The binding site on 30S ribosomal protein S15 from Ostreococcus poses a mixed chemical problem. Its helices expose valines, leucines and the bare backbone of glycines right beside charged side chains, so a binder has to cover nonpolar surface without stranding polar groups away from water.

Target sequence: MAEFQKSASDTGSSGVQIALLTKRIEGLTAHLIKNKKDYATQRGLKKLLGQRSRLQNYLKKRDFNEYSKVMSGLGLRMK

Starting antibody Fv: VH: QVQLQESGPGLVKPSETLSLTCTVSGFSIRKDLWHWVRQAPGKGLEWLGVILGSGYAYYNTPFTSRLTISVDTSKNQFSLKLSSVTAADTAVYYCARIDDYYFDHWGQGTLVTVSS VL: EIVLTQSPDFQSVTPKEKVTITCRASQSVGSLLHWYQQKPDQSPKLLIKHASQSVSGIPSRFSGSGSGTDFTLTINSLEAEDAATYYCQQGNQVPFTFGQGTKLEIK

Folding the sequences together gives this model.
Amino acid sequence: MAEFQKSASDTGSSGVQIALLTKRIEGLTAHLIKNKKDYATQRGLKKLLGQRSRLQNYLKKRDFNEYSKVMSGLGLRMK
Amino acid sequence: QVQLQESGPGLVKPSETLSLTCTVSGFSIRKDLWHWVRQAPGKGLEWLGVILGSGYAYYNTPFTSRLTISVDTSKNQFSLKLSSVTAADTAVYYCARIDDYYFDHWGQGTLVTVSS
Amino acid sequence: EIVLTQSPDFQSVTPKEKVTITCRASQSVGSLLHWYQQKPDQSPKLLIKHASQSVSGIPSRFSGSGSGTDFTLTINSLEAEDAATYYCQQGNQVPFTFGQGTKLEIK
Repeated sequence: MAEFQKSASDTGSSGVQIALLTKRIEGLTAHLIKNKKDYATQRGLKKLLGQRSRLQNYLKKRDFNEYSKVMSGLGLRMK
Repeated sequence: QVQLQESGPGLVKPSETLSLTCTVSGFSIRKDLWHWVRQAPGKGLEWLGVILGSGYAYYNTPFTSRLTISVDTSKNQFSLKLSSVTAADTAVYYCARIDDYYFDHWGQGTLVTVSS
Repeated sequence: EIVLTQSPDFQSVTPKEKVTITCRASQSVGSLLHWYQQKPDQSPKLLIKHASQSVSGIPSRFSGSGSGTDFTLTINSLEAEDAATYYCQQGNQVPFTFGQGTKLEIK
């Protein structure tokens, strides 16, 4: 699994990264519903959720309007 | 089976706006990230930008002032407009879908020539 | 922006030979490095994903390796149909970037 590289100065790229992570998370979640004992994938999913959460918090602090657009567009619940 | 097809004028005059549409079939445009990539004759591939089904877009830095990508979910299409074109914008334009950080589907490409 | 530098730019190759193409990233992309083949007047075709993972429908003679900044595409026994231009692409961050390409020709 690639280590997350934060694009801290560009809130637009953060929104794209949140979207990419969300698509990946949805795919792994669907896989795990069918393969509940795939513990390596469970660990990978946990890491992706952490990465997305950190990026969401970064975006929320830097540009709340952009954060709102991204979360709403992805159907994700704002905190 | 997902298919992407570019359409639009093959010839555009300098200083005018290049406009292309990608029609997506076999998959809902709402569910993914949709990309434009171009390739000047004899040159490499250049990523232009991305749009989400929600309309959220991000553009490669050199194009931020000239490029607009939009989506029409009712037609299952996304579009590109590039304003103030020059001969340097002559290229084959591809629409593409990303999966897990790689492009898994490409349109056939359409050549757009910028010429008087 | 992550710059991808391929080597060589061009190679003239005899069938059946082993061919190696390299891609070096200006900063780490982890395993998010992908390889494409492009023949004249065609769209790029995915060959290898995530540095080393096979793609359905791609001949087993194509393989990939590497992580971080240094990556290699290998064609174990070159076939005439493999004459094409090859590109690497990083998916680690936007803007997504491609290497400049490696053109393979048949001797």

All structures and outcomes here are computed predictions, untested by experiment. Numbering is sequential along each chain. Binder residues are marked heavy or light, and unmarked residues belong to the target.

## Mutant 1

Heavy Y56F + heavy A57S + light G91S changes one contacting residue and two without steady contacts. Heavy Y56 lies against G15, E66 and V70, and hydrogen-bonds to E66 and the G12 backbone. The mutant is predicted to stick better than the starting design and becomes the running best.

Heavy F56 gives up the hydrogen bonds but adds packing on G12 and V16. Heavy S57 stays off the target, and light S91 grazes L20. The pose shifts: heavy S54 trades packing on G73 for packing and a backbone hydrogen bond at K69, while heavy V50 loosens from V16 and heavy L52 from A19. A plain ring may suit this glycine and valine patch, but no swap can be credited alone.

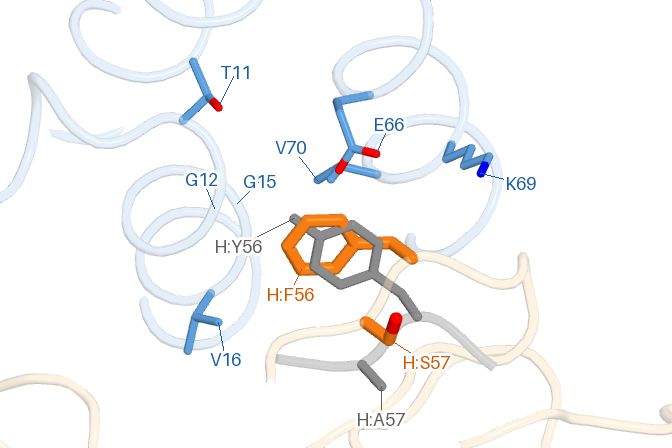
Heavy Y56F + heavy A57S near G12, V16, E66 and V70, with old side chains gray, new ones orange and target residues blue. Dashes in these pictures mark polar contacts in a single prediction; the text goes by what most predictions agree on, which may be fewer bonds.

## Mutant 2

Heavy K31G + heavy D32N replaces a lysine that brushes G73 and an aspartate salt-bridged to K23. Predicted affinity stands above that of the running best, and both swaps are kept.

The heavy G31 backbone now hydrogen-bonds to K23, which heavy N32 only skims here. Glycine may let the loop offer its backbone in place of the lost salt bridge, though the two effects are not separated.

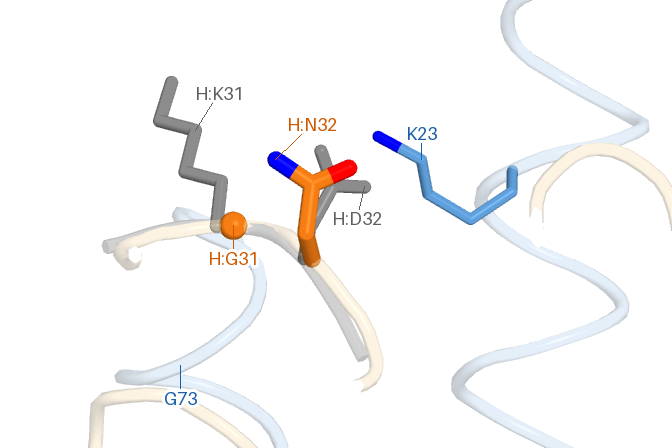
Heavy K31G + heavy D32N beside K23 and G73.

## Mutant 3

Heavy G53A adds a methyl group at a CDR-H2 position with no steady target contact. The swap strengthens modelled binding and is carried forward.

The alanine makes no steady contact either, but heavy L33 gains packing against K23. The benefit is probably indirect, perhaps from a less flexible loop.

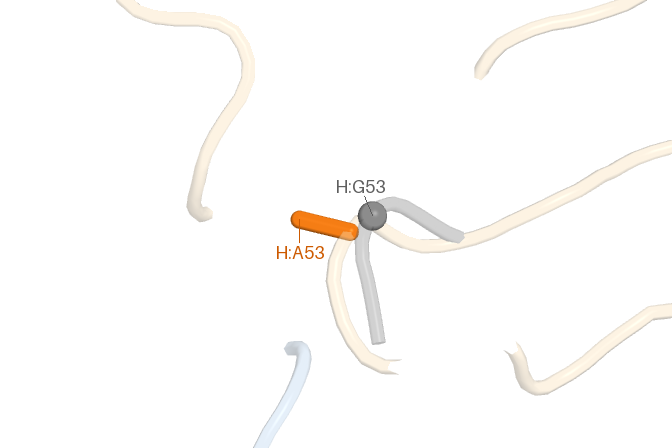
Heavy G53A, with no target residue close enough to draw.

## Mutant 4

Light S91I enlarges a side chain that grazes L20. The model expects binding to fall, so the serine stays.

Isoleucine still only grazes L20. It may crowd its own loop without covering more target, but the contacts do not explain the loss.

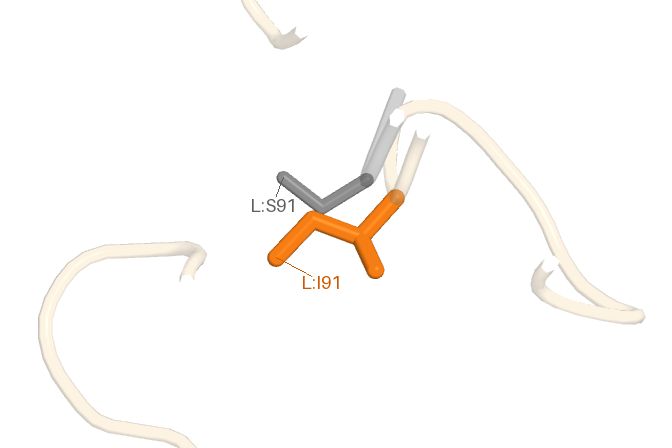
Light S91I, with no target residue in drawing range.

## Mutant 5

Heavy D100T + light N92S alters an aspartate salt-bridged to R24 and an asparagine whose backbone hydrogen-bonds to Q17. The pair weakens predicted affinity and is dropped.

Heavy T100 rests on R24 without pairing its charge, and a backbone hydrogen bond between heavy G31 and G73 is lost. Light S92 keeps the Q17 bond, making the missing salt bridge the likelier cause.

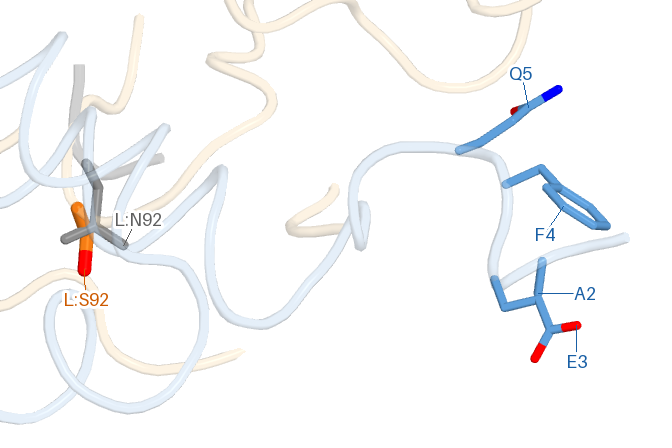
Light N92S near A2, E3, F4 and Q5.

## Mutant 6

Heavy D100A + heavy Y101W replaces the charge partner of R24 and a tyrosine lying on L20 and R24. This binder is predicted to stick far worse than the running best and is set aside.

Heavy A100 touches K23 and R24, heavy W101 extends to L21, and heavy I98 picks up L20. The added packing apparently cannot replace the salt bridge, and the larger ring may carry its own cost.

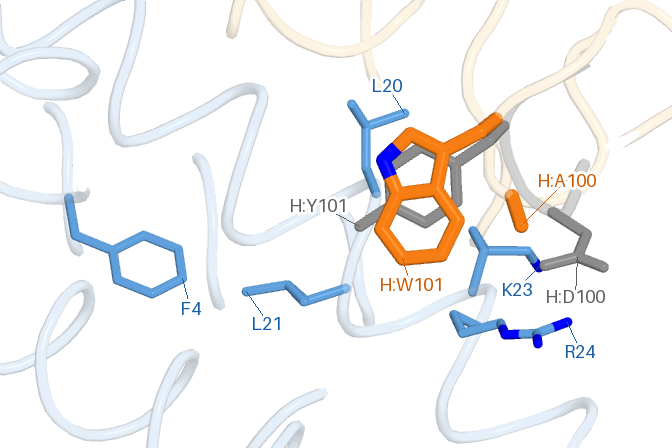
Heavy D100A + heavy Y101W with L20, L21, K23 and R24.

## Mutant 7

Heavy D99W + heavy D100W + light S91I puts bulk in place of, respectively, a faint K23 contact, the R24 salt bridge and a faint L20 contact. Computed affinity stands far below that of the running best, and none is kept.

The tryptophans lie against K23, R24 and L28, while light I91 only skims L20. Heavy N32 loses a hydrogen bond to K23, heavy L33 leaves L20, and heavy L52 leaves A19. Large rings probably match this basic patch poorly and displace their neighbours.

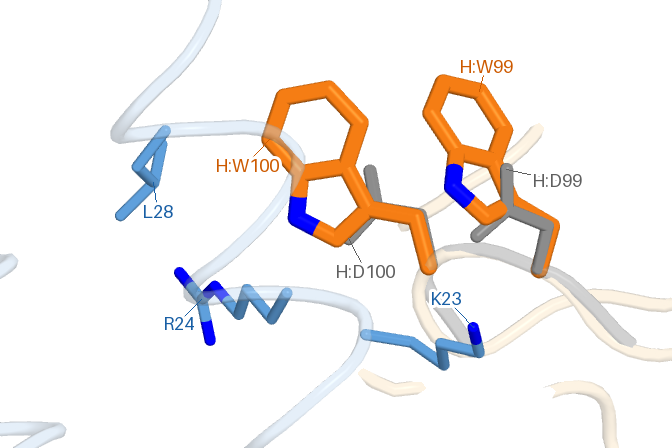
Heavy D99W + heavy D100W with K23, R24 and L28.

## Mutant 8

Heavy S54Y + heavy D99N + heavy D100E spans two loops. Heavy S54 hydrogen-bonds to the K69 and G73 backbones and nestles against K69 and S72; heavy D99 brushes K23, and heavy D100 pairs with R24. The combination greatly weakens predicted binding and is discarded.

No reliable pose emerges, so the new contacts are unknown. Tyrosine may not fit where serine meets the backbone, though the other swaps could contribute.

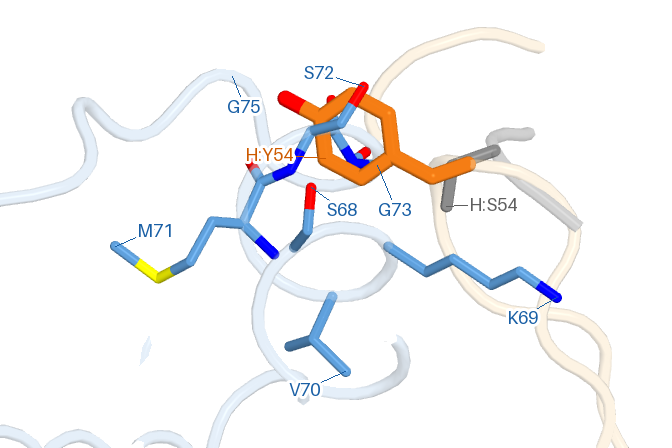
Heavy S54Y laid onto the earlier design's pose, near K69, S72 and G73.

## Mutant 9

Light G30K adds a positive charge at a position without steady target contact. The model expects binding to hold about level, and the running best is unchanged.

The lysine finds no lasting partner, suggesting that this position lies outside the working interface.

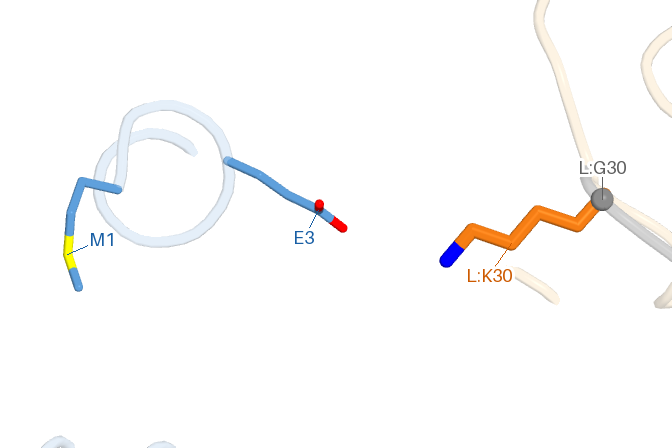
Light G30K near M1 and E3.

## Mutant 10

Heavy L33H + heavy F56I changes two hydrophobic contacts. The leucine covers A19, L20 and K23, and the phenylalanine spans G12, G15, V16, E66, K69 and V70. The pair sharply weakens predicted affinity and is not retained.

The model cannot place this binder with confidence. Histidine may be too polar for its patch, or isoleucine too compact to replace a flat ring.

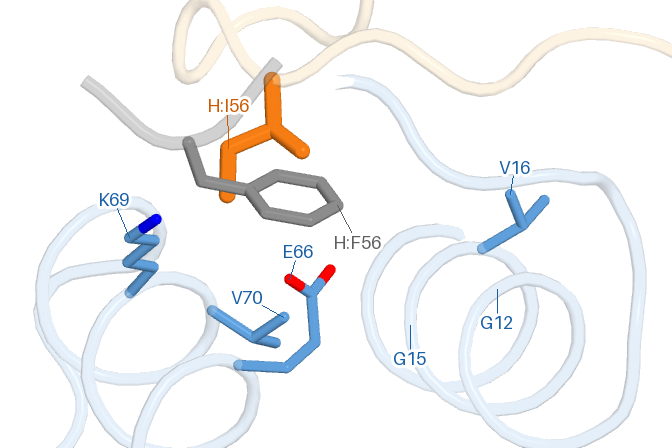
Heavy F56I with G12, G15, V16, E66, K69 and V70.

## Mutant 11

Heavy S54G + light N92S removes the serine that bonds to the K69 and G73 backbones and shortens the residue whose backbone meets Q17. The mutant is expected to stick far worse than the running best and is dropped.

Its pose is uncertain. Since light S92 preserves the Q17 bond in mutant 5, loss of the heavy S54 hydroxyl is the stronger suspect.

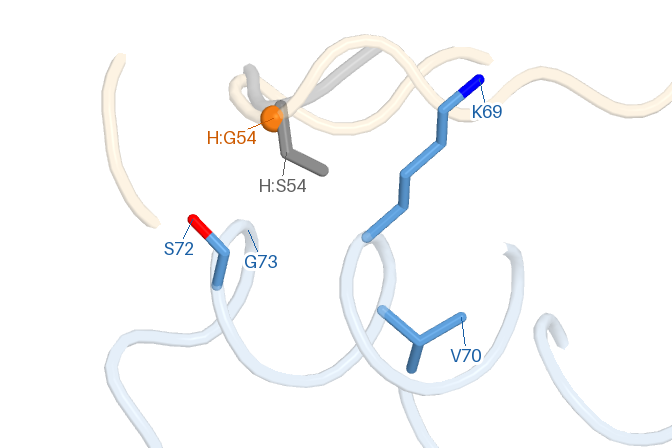
Heavy S54G laid onto the earlier design's pose, beside K69, V70, S72 and G73.

## Mutant 12

Heavy L52I moves the branch in a side chain touching A19, G73 and L74. Predicted affinity stands roughly level with that of the running best, which keeps leucine.

Isoleucine exchanges A19 for V70. Hydrogen bonds from heavy G31 to G73 and heavy N32 to K23 disappear, as does heavy S54 packing on S72. The patch seems to accept either aliphatic shape.

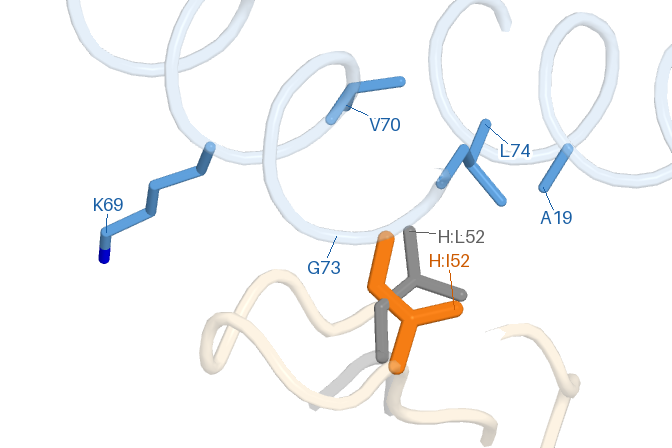
Heavy L52I among A19, V70, G73 and L74.

## Mutant 13

Light G30D + light N92S changes a glycine with no steady contact and the asparagine bonded through its backbone to Q17. The pair leaves modelled binding essentially unchanged and is not adopted.

Light D30 finds no partner, and light S92 retains the bond, presumably because it needs no particular side chain. This points further toward the heavy swaps as the trouble in mutants 5 and 11.

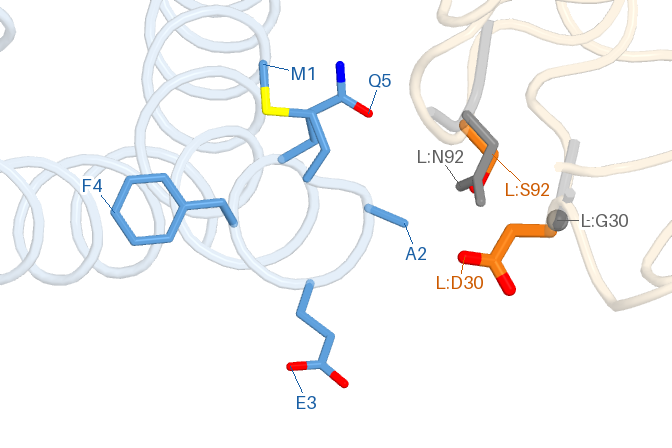
Light G30D + light N92S near target residues M1 through Q5.

## Mutant 14

Heavy Y101W, now alone, enlarges the ring resting on L20 and R24. The model expects binding to fall, so tyrosine stays.

Tryptophan keeps both contacts and adds L21, so the contacts leave the decline unexplained. The steeper fall in mutant 6 suggests an additional cost from heavy D100A.

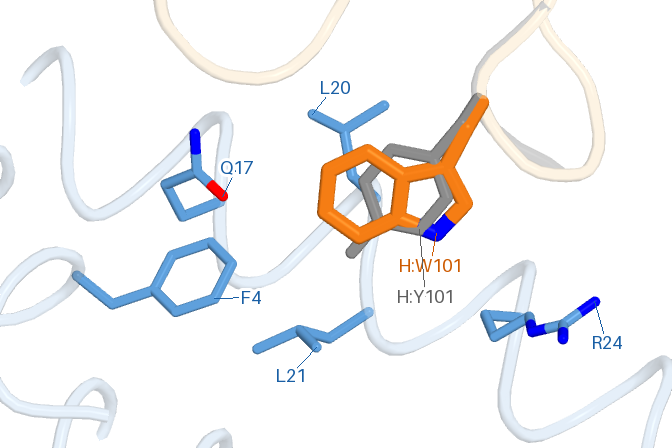
Heavy Y101W beside L20, L21 and R24.

## Mutant 15

Heavy S54W + heavy D100Q replaces the serine bonded to K69 and G73 and the aspartate paired with R24. Together they severely weaken computed affinity, and neither is kept.

There is no dependable pose to inspect. Crowding against the target backbone and loss of the negative charge are both plausible causes.

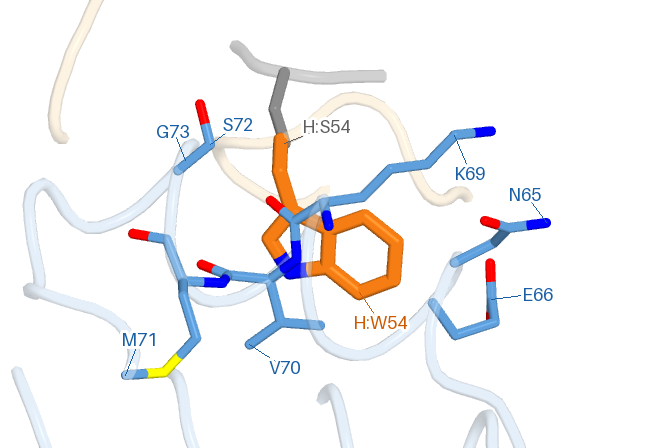
Heavy S54W laid onto the earlier design's pose, near E66, K69, S72 and G73.

## Mutant 16

Heavy V50L lengthens a side chain that just reaches V16. The binder is predicted to stick about as well as the running best, so valine remains.

Leucine makes fuller contact with V16. The gain may matter little because heavy F56, heavy Y58 and light V94 already surround that residue.

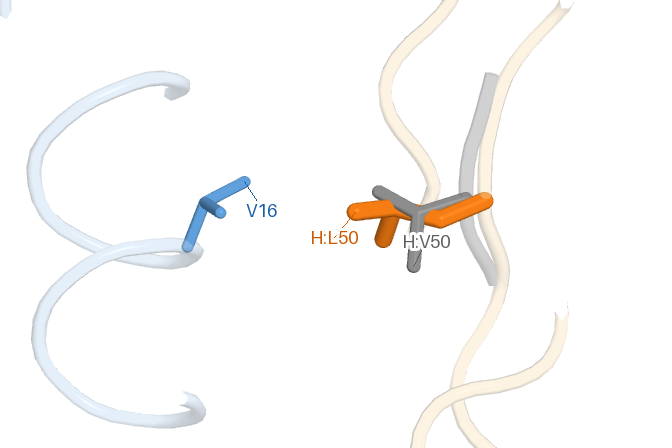
Heavy V50L next to V16.

## Mutant 17

Heavy S54T + light F96Y adds a methyl to the serine bonded to K69 and G73, and a hydroxyl to a ring seated on L20. Expected affinity stands far below that of the running best, and both swaps are dropped.

Heavy T54 preserves the hydrogen bonds, but light Y96 only skims V16 and L20. Packing is also lost between heavy L33 and K23, heavy L52 and A19, and heavy F56 and E66. Either small addition could be nudging the interface out of register.

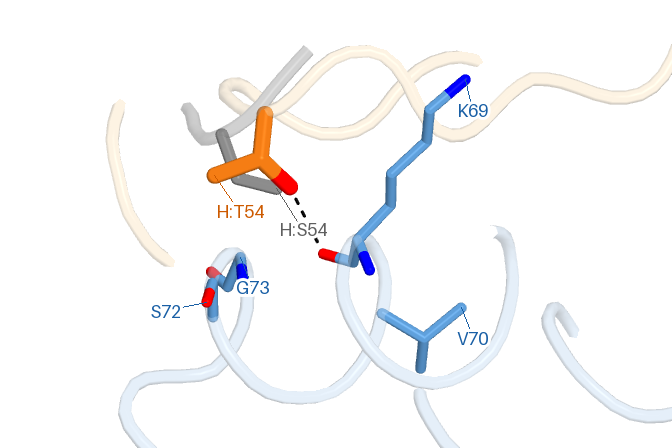
Heavy S54T with K69, V70, S72 and G73.

## The resulting design

The overall best is mutant 3, carrying heavy K31G + heavy D32N + heavy G53A + heavy Y56F + heavy A57S + light G91S. Its predicted binding is far better than that of the start.

Final sequence: VH: QVQLQESGPGLVKPSETLSLTCTVSGFSIRGNLWHWVRQAPGKGLEWLGVILASGFSYYNTPFTSRLTISVDTSKNQFSLKLSSVTAADTAVYYCARIDDYYFDHWGQGTLVTVSS VL: EIVLTQSPDFQSVTPKEKVTITCRASQSVGSLLHWYQQKPDQSPKLLIKHASQSVSGIPSRFSGSGSGTDFTLTINSLEAEDAATYYCQQSNQVPFTFGQGTKLEIK

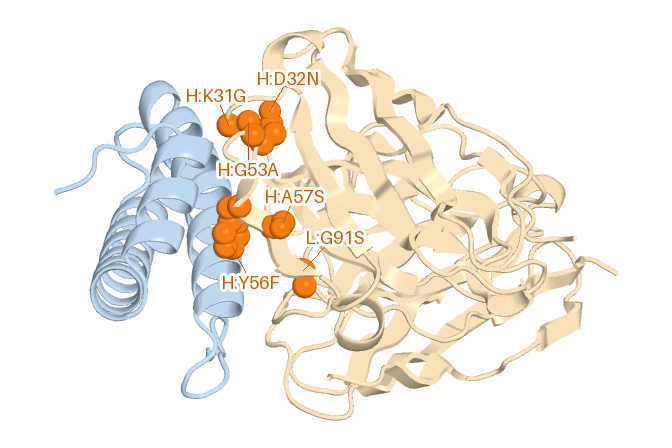
The whole final complex, with the target pale blue, the binder pale orange and side chains that differ from the start as orange spheres.

## What the target wants

The predictions favor hydrophobic cover across the helices: phenylalanine at heavy 56 over G12, G15, V16 and V70, leucine or isoleucine at heavy 52 against L74, and heavy L33, heavy Y101 and light F96 around L20. Heavy Y58 and light V94 cover S13 and V16, though neither is varied.

Around that core they favor compact polar contacts: serine at heavy 54 for the K69 and G73 backbones, aspartate at heavy 100 for R24, heavy G31 and heavy N32 by K23, and the light 92 backbone at Q17. Alanine at heavy 53 appears to help indirectly, while light 30 and heavy 50 tolerate the swaps tried.

The predictions argue against resizing heavy S54 or neutralizing heavy D100, although that evidence comes from combined swaps. They also disfavor tryptophan at heavy 101 and isoleucine at light 91, where the larger side chain lowers modelled affinity even as a single swap.